Substitutions in a minibinder against a bacterial cupin

The target is a bacterial cupin: MAEERRFKITDFADIPAVPCPCGMSRRAFAESSGGRISFHVVEISTDARMHYHKNHIEIYYILEGSGFLEVDGEKTAVKPGMSILIKEYCRHRSVGKLKIVNVSLPAFDPEDEWFD

The starting design is a 93-residue minibinder: GIADVELNADVVQSILVFARRAVEEAGPGASPEEVQRRLIELLRDEPPPQFGPEPDMDPAIRAVVRRAARRYPRAFAQYTPDRPDFLDYLLSQ

Here is the predicted structure of the unmutated complex.
């Protein structure tokens, strides 16, 4: 039997973009990681709704653009190269046109999205 | 087929985002059935990649939308809070 590979290589240019609440998202690795992570490249074109998650953390890395992150009531200007750790229960939203990497640990669960 | 696709993040988020858009585009006077028709049209026109080709997509899209509403009723309600009758309609089918 062929052994399962211990790596996966993905060119996100080959991943179709799909609608998400604040723009368009390309997603990978949720299934191939066994649900341990999901990796998203998100093009943000609409201000996000304030939300939080109970059962995952997120890491944002800013690829392009400028704007703000609102994180637990603090508004912070962001620019390319910045990285942001967002823990469970942390209310957050992005403001402005941004392109980001968003990694969710564990993989994004549509049921784990909460609004006040 | 489409009716049986796994409800992963791409499929579920497409349905939720397009449900919000369908409510907005159909307008406040639209029946739940009219909102559903618009949602099916949006998903047919911009399907998530998990939707393979089928000769008549609409019945299958209707089925997967209903399955998503039943699996994630709270998330669905948060995307269509102004139209609880639409979620009720989907769940009644």
């Amino acid at each position: 039997m062929a052994e399962e590979r211990r790596f996966k290589i993905t060119d996100f240019a080959d991943i179709p973009a799909v609608p998400c609440p604040c723009g368009m998202s390309r997603r990978a690795f949720a299934e191939s990681s066994g649900g341990r992570i999901s990796f998203h490249v998100v093009e943000i074109s609409t201000d996000a709704r304030m939300h939080y998650h109970k059962n995952h953390i997120e890491i944002y890395y800013i690829l392009e653009g400028s704007g703000f992150l609102e994180v637990d009531g603090e508004k912070t200007a962001v620019k390319p190269g910045m990285s942001i750790l967002i823990k469970e229960y942390c209310r957050h939203r992005s403001v402005g046109k941004l392109k980001i990497v968003n990694v969710s640990l564990p993989a994004f669960d549509p049921e784990d999205e909460w609004f006040d | 087929g489409i009716a049986d696709v796994e409800l992963n993040a791409d499929v579920v988020q497409s349905i939720l985002v397009f449900a919000r858009r369908a409510v907005e585009e159909a307008g406040p006077g639209a029946s739940p059935e009219e909102v559903q028709r618009r949602l099916i049209e949006l998903l047919r026109d911009e399907p998530p990649p998990q939707f393979g080709p089928e000769p008549d997509m609409d019945p299958a899209i209707r089925a997967v939308v209903r399955r998503a509403a039943r699996r994630y009723p709270r998330a669905f309600a948060q995307y269509t809070p102004d139209r609880p009758d639409f979620l009720d309609y989907l769940l009644s089918q």

Structures and outcomes alike are computer predictions, with binding judged from a modelled interface rather than measured.

The binder's Tyr72 sits in a loop and rests against the target's Glu111. What does Y72W do?

Result: The modelled interaction gets much weaker. Trp72 still meets Glu111, and new contacts even appear elsewhere, so the contacts do not explain the loss. The starting design remains the parent, the best so far, on which the next substitution is made.

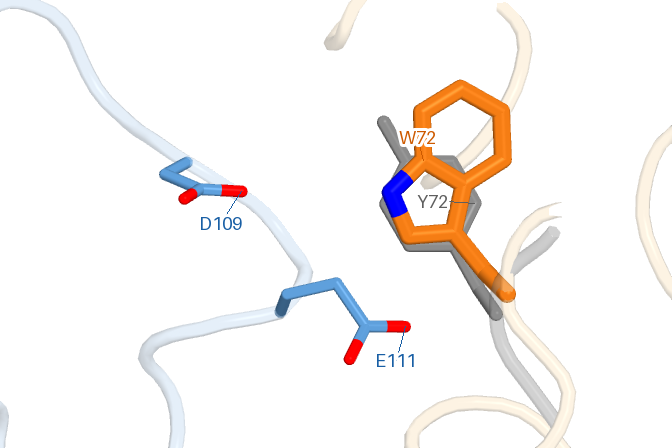
Y72W, with the old side chain in gray, the new one in orange, and target Asp109 and Glu111 in blue. Each close-up shows one of several predicted models, with close polar atoms joined by dashes; some don't hold up in repeat predictions, and the text doesn't count them.

Phe18, in the binder's first helix, lies against the target's Pro19. How does F18V compare with the parent?

Result: It ranks far lower, and the model cannot place the binder with confidence. Aromatic rings stack well on proline, and valine is probably too short to stand in for one. Phe18 stays.

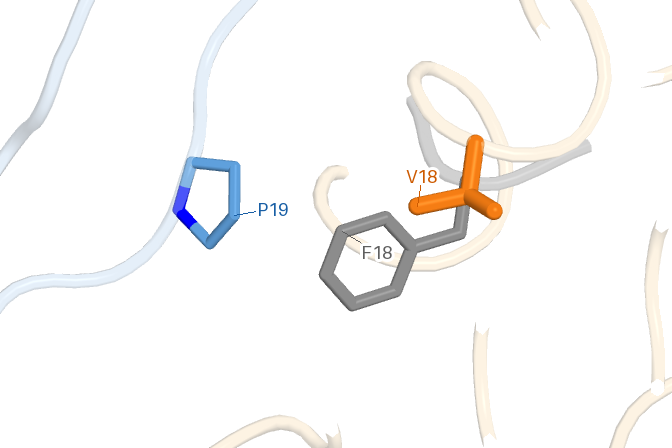
F18V beside target Pro19.

In the same helix, Asp10 touches the target's Val18 and forms a salt bridge with its Arg27. Is D10M favorable or unfavorable?

Result: It is computed to be unfavorable and is dropped. Met10 touches both target residues, and binder Ala9 gains contact with target Pro110, but the salt bridge is gone. Nonpolar contact apparently does not repay the lost charge pair.

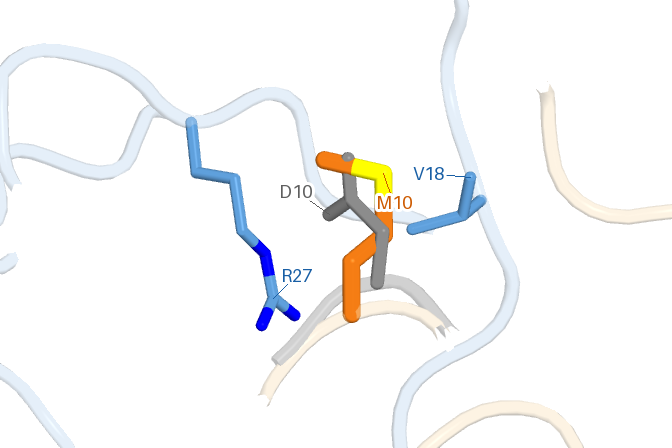
D10M with target Val18 and Arg27.

Arg74, in the binder's fourth helix, hydrogen-bonds to the target backbone at Glu111 and Glu113, forms a salt bridge with Glu111 and leans on Trp114. What follows from R74G?

Result: By the model, this design is much less likely to bind, and no reliable pose emerges. Glycine has no side chain to make those contacts and may also loosen the helix. The parent keeps Arg74.

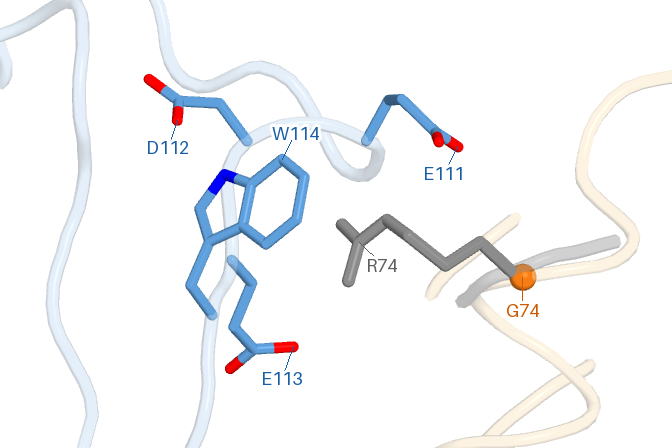
R74G laid onto the parent's pose, with target Glu111, Asp112, Glu113 and Trp114.

Met57, in the binder's third helix, has no steady contact with the target. Where does M57P rank?

Result: It ranks higher and becomes the parent. Pro57 makes no lasting target contact either, so the interface offers no explanation. Proline might help by restricting the binder's backbone, but that is conjecture.

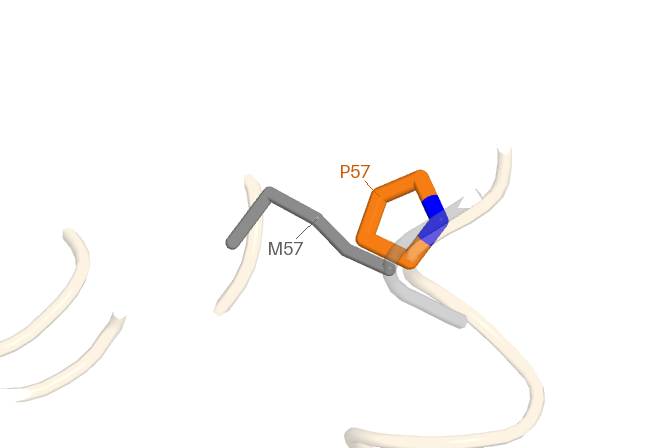
M57P, with no target residue near enough to draw.

Ser14, in the binder's first helix, only grazes the target's Val18 and Pro19. What happens with S14L?

Result: The design ranks far below the parent and is set aside. Leu14 presses against both residues, but binder Asp10 and Pro49 lose contact with target Val18, and binder Ala9 with target Arg27. The bulkier side chain seems to wedge its neighbors away.

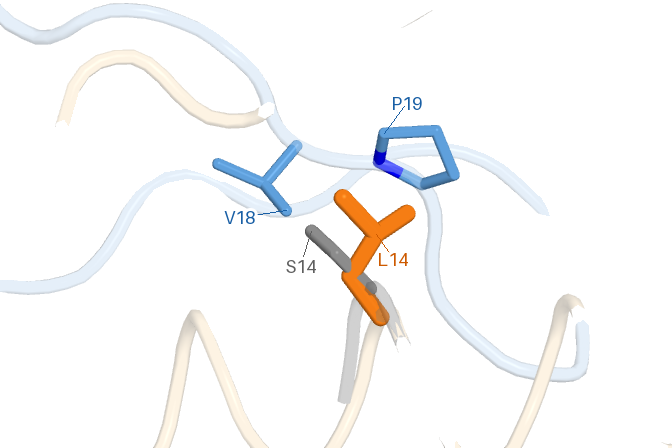
S14L next to target Val18 and Pro19.

Take the same Ser14, lightly touching target Val18 and Pro19. How does S14D fare?

Result: It is computed to be strongly unfavorable, with no dependable placement of the binder. A charged group may be costly to strip of water beside these nonpolar residues. Serine stays.

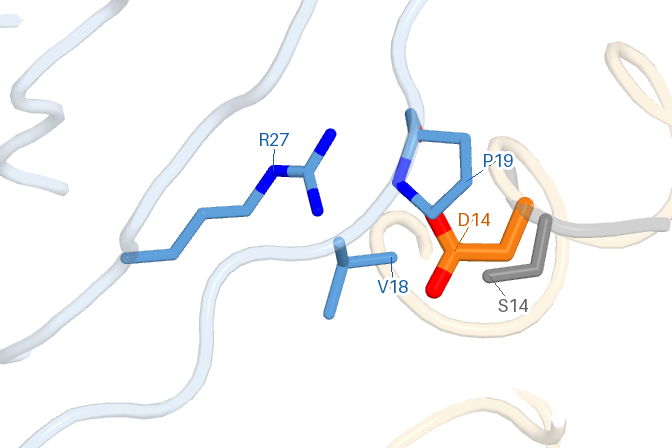
S14D laid onto the parent's pose, with target Val18, Pro19 and Arg27.

In the current parent, the loop residue Tyr72 contacts the target's Pro110 and Glu111. What is the effect of Y72E?

Result: The modelled interaction becomes far weaker and the pose uncertain, so Tyr72 is retained. Glutamate gives up the ring and brings a negative charge near Glu111, which plausibly repels it.

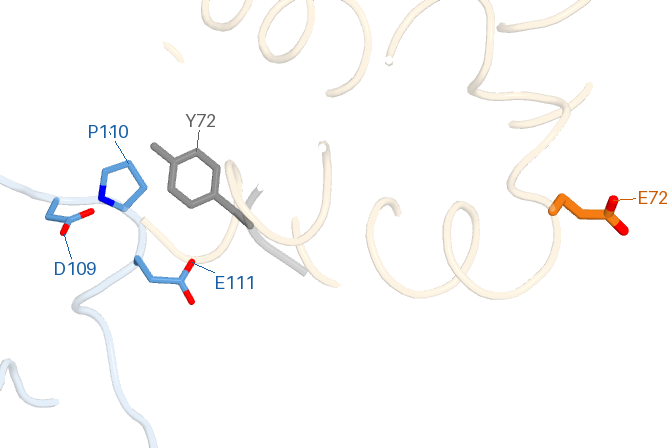
Y72E laid onto the parent's pose, with target Asp109, Pro110 and Glu111.

Gln13, in the parent's first helix, lies against the target's Arg27 and Phe108. Does Q13M change the prediction?

Result: The design is more likely to bind, by the model, and takes over as parent. Met13 keeps both contacts and also reaches target Pro21 and Pro110. A flexible, nonpolar side chain probably suits this cluster of rings better than a polar amide does.

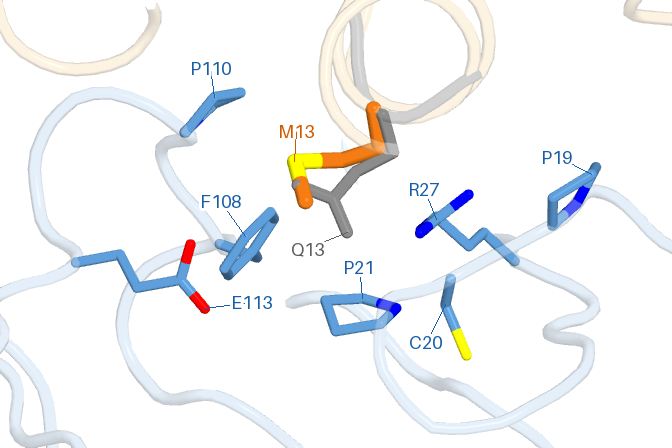
Q13M among target Pro19, Cys20, Pro21, Arg27, Phe108, Pro110 and Glu113.

Gln36 belongs to the binder's second helix and makes no consistent target contact. What does Q36E do?

Result: The ranking is about the same, and the parent stands. Glu36 does not engage the target either, which is presumably why the added charge matters little.

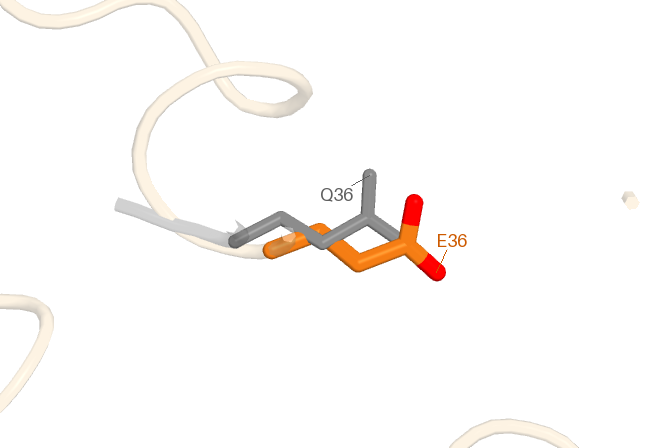
Q36E, with no target residue within drawing range.

Binder Arg74 still holds the target backbone at Glu111 and Glu113, pairs with the charge of Glu111 and touches Trp114. How does R74N compare?

Result: It ranks much lower and is discarded. The pose shifts, and binder Tyr72 gains contact with target Pro110. Asn74 keeps the Glu111 backbone bond and the Trp114 contact, but loses the salt bridge and the bond to Glu113. Together with R74G, this suggests that arginine's reach and charge matter here.

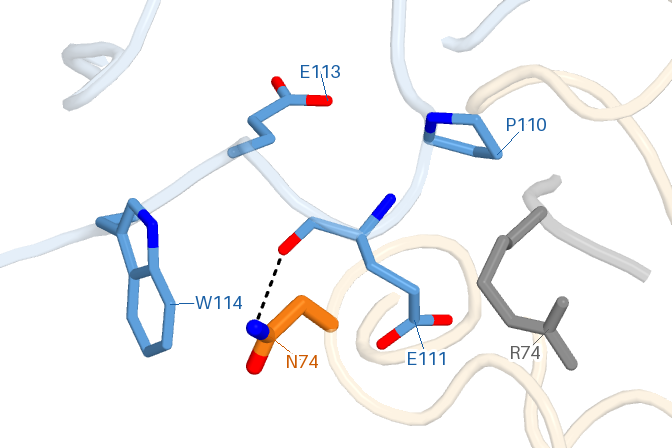
R74N, with the parent laid onto the new pose beside target Pro110, Glu111, Glu113 and Trp114.

Ala75, in the binder's fourth helix, just brushes the target's Pro110 and Glu111. What comes of A75I?

Result: The modelled interaction gets stronger, making this design the parent. Ile75 settles against target Glu111 and Glu113. It likely fills spare room along their carbon atoms, since even charged residues offer some nonpolar surface.

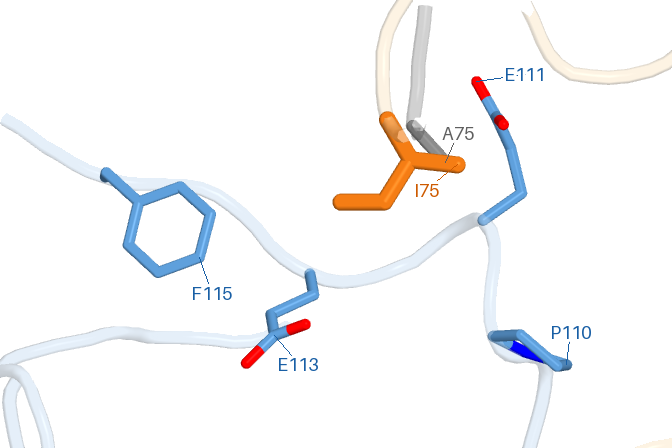
A75I with target Pro110, Glu111, Glu113 and Phe115.

Asn8, in a binder loop, has no stable partner on the target. How does N8T fare?

Result: By the model, it is about as likely to bind as the parent and is not carried forward. Thr8 also lacks a steady target contact, so this exchange of small polar residues appears to leave the interface alone.

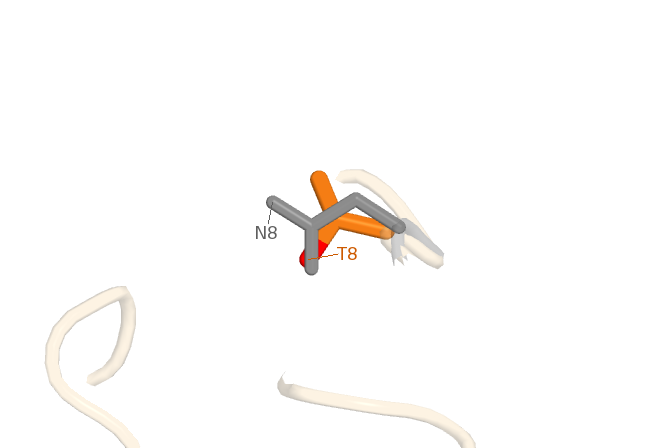
N8T, with no target residue close enough to show.

In the parent's first helix, Asp10 retains its contact with target Val18 and its salt bridge to Arg27. What does D10T do?

Result: The substitution is computed to be highly unfavorable, and the model finds no convincing pose. Asp10 stays. Both neutral replacements give up the charge pair, and threonine may also lack the reach that lets methionine lie against Arg27.

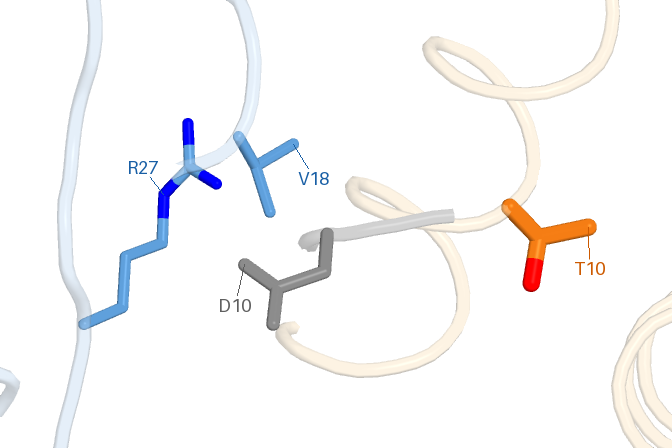
D10T laid onto the parent's pose, with target Val18 and Arg27.

Binder Ser14, a helical turn along, still makes only glancing contact with target Val18 and Pro19. Where does S14T rank?

Result: It ranks roughly level with the parent, which is kept. Thr14 rests on Pro19 without evident benefit. Set beside leucine and aspartate, this suggests that the site accepts small, uncharged side chains.

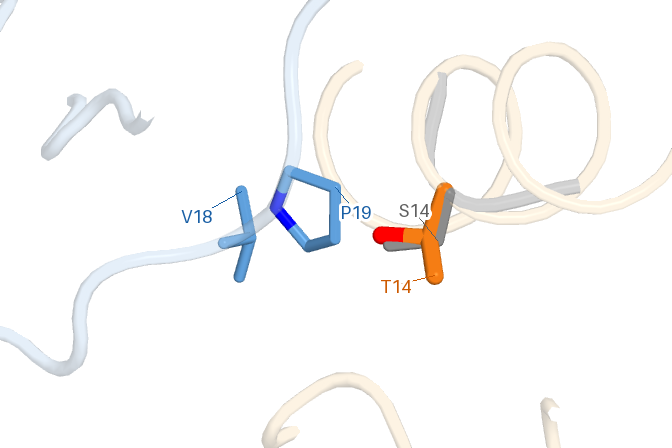
S14T beside target Val18 and Pro19.

Gln78, in the binder's fourth helix, hydrogen-bonds through its backbone to the target's Arg49 and lies against its Phe115. What happens with Q78D?

Result: The modelled interaction gets much weaker, with no trustworthy pose, and Gln78 is kept. Although aspartate could in principle attract Arg49, the existing bond comes from the backbone. A shorter, charged side chain probably fits poorly against Phe115 and may unsettle the helix.

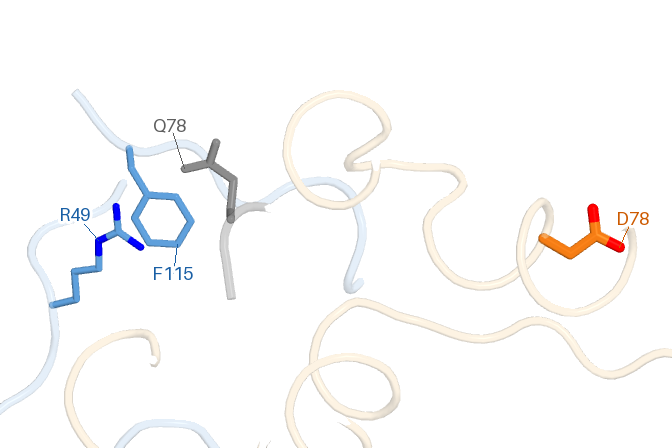
Q78D laid onto the parent's pose, with target Arg49 and Phe115.

The best design overall carries M57P, Q13M and A75I. It ranks far higher than the start, and its interface is predicted with confidence.

Its sequence is: GIADVELNADVVMSILVFARRAVEEAGPGASPEEVQRRLIELLRDEPPPQFGPEPDPDPAIRAVVRRAARRYPRIFAQYTPDRPDFLDYLLSQ

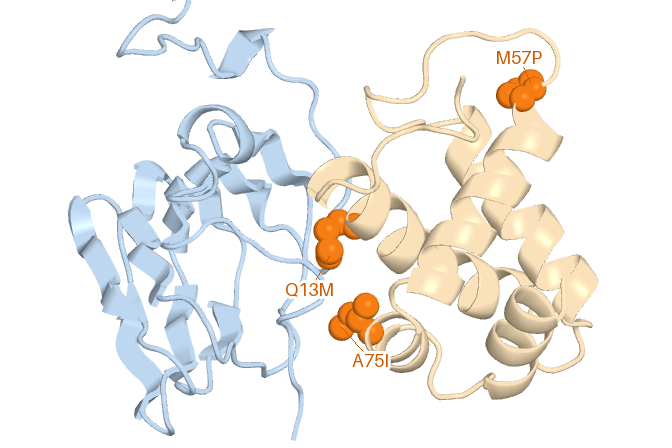
The whole final complex, with the target in pale blue, the binder in pale orange and the side chains that differ from the start as orange spheres.

The predictions favor a binder that holds this cupin mainly through its first and fourth helices. On the first, they favor aspartate at position 10 to pair with target Arg27, a flexible nonpolar residue such as methionine at 13 among target Pro21, Phe108 and Pro110, and an aromatic ring at 18 against target Pro19. Binder Ala9, Val12 and Val17, with Pro49 from a loop, extend this nonpolar contact, though none is tested by substitution.

On the fourth helix, the predictions favor arginine at 74 for the target's acidic loop, isoleucine at 75 along target Glu111 and Glu113, and glutamine at 78 beside target Phe115. Binder Tyr79, also untested, touches target Pro21 and hydrogen-bonds to Glu113. Tyrosine is preferred to tryptophan or glutamate at binder position 72, and proline at 57 helps for reasons the contacts do not show. The changes to avoid, by the model, are removing the charge at 10 or 74, trading the ring at 18 for a small side chain, crowding position 14, and placing an acidic residue at 14, 72 or 78.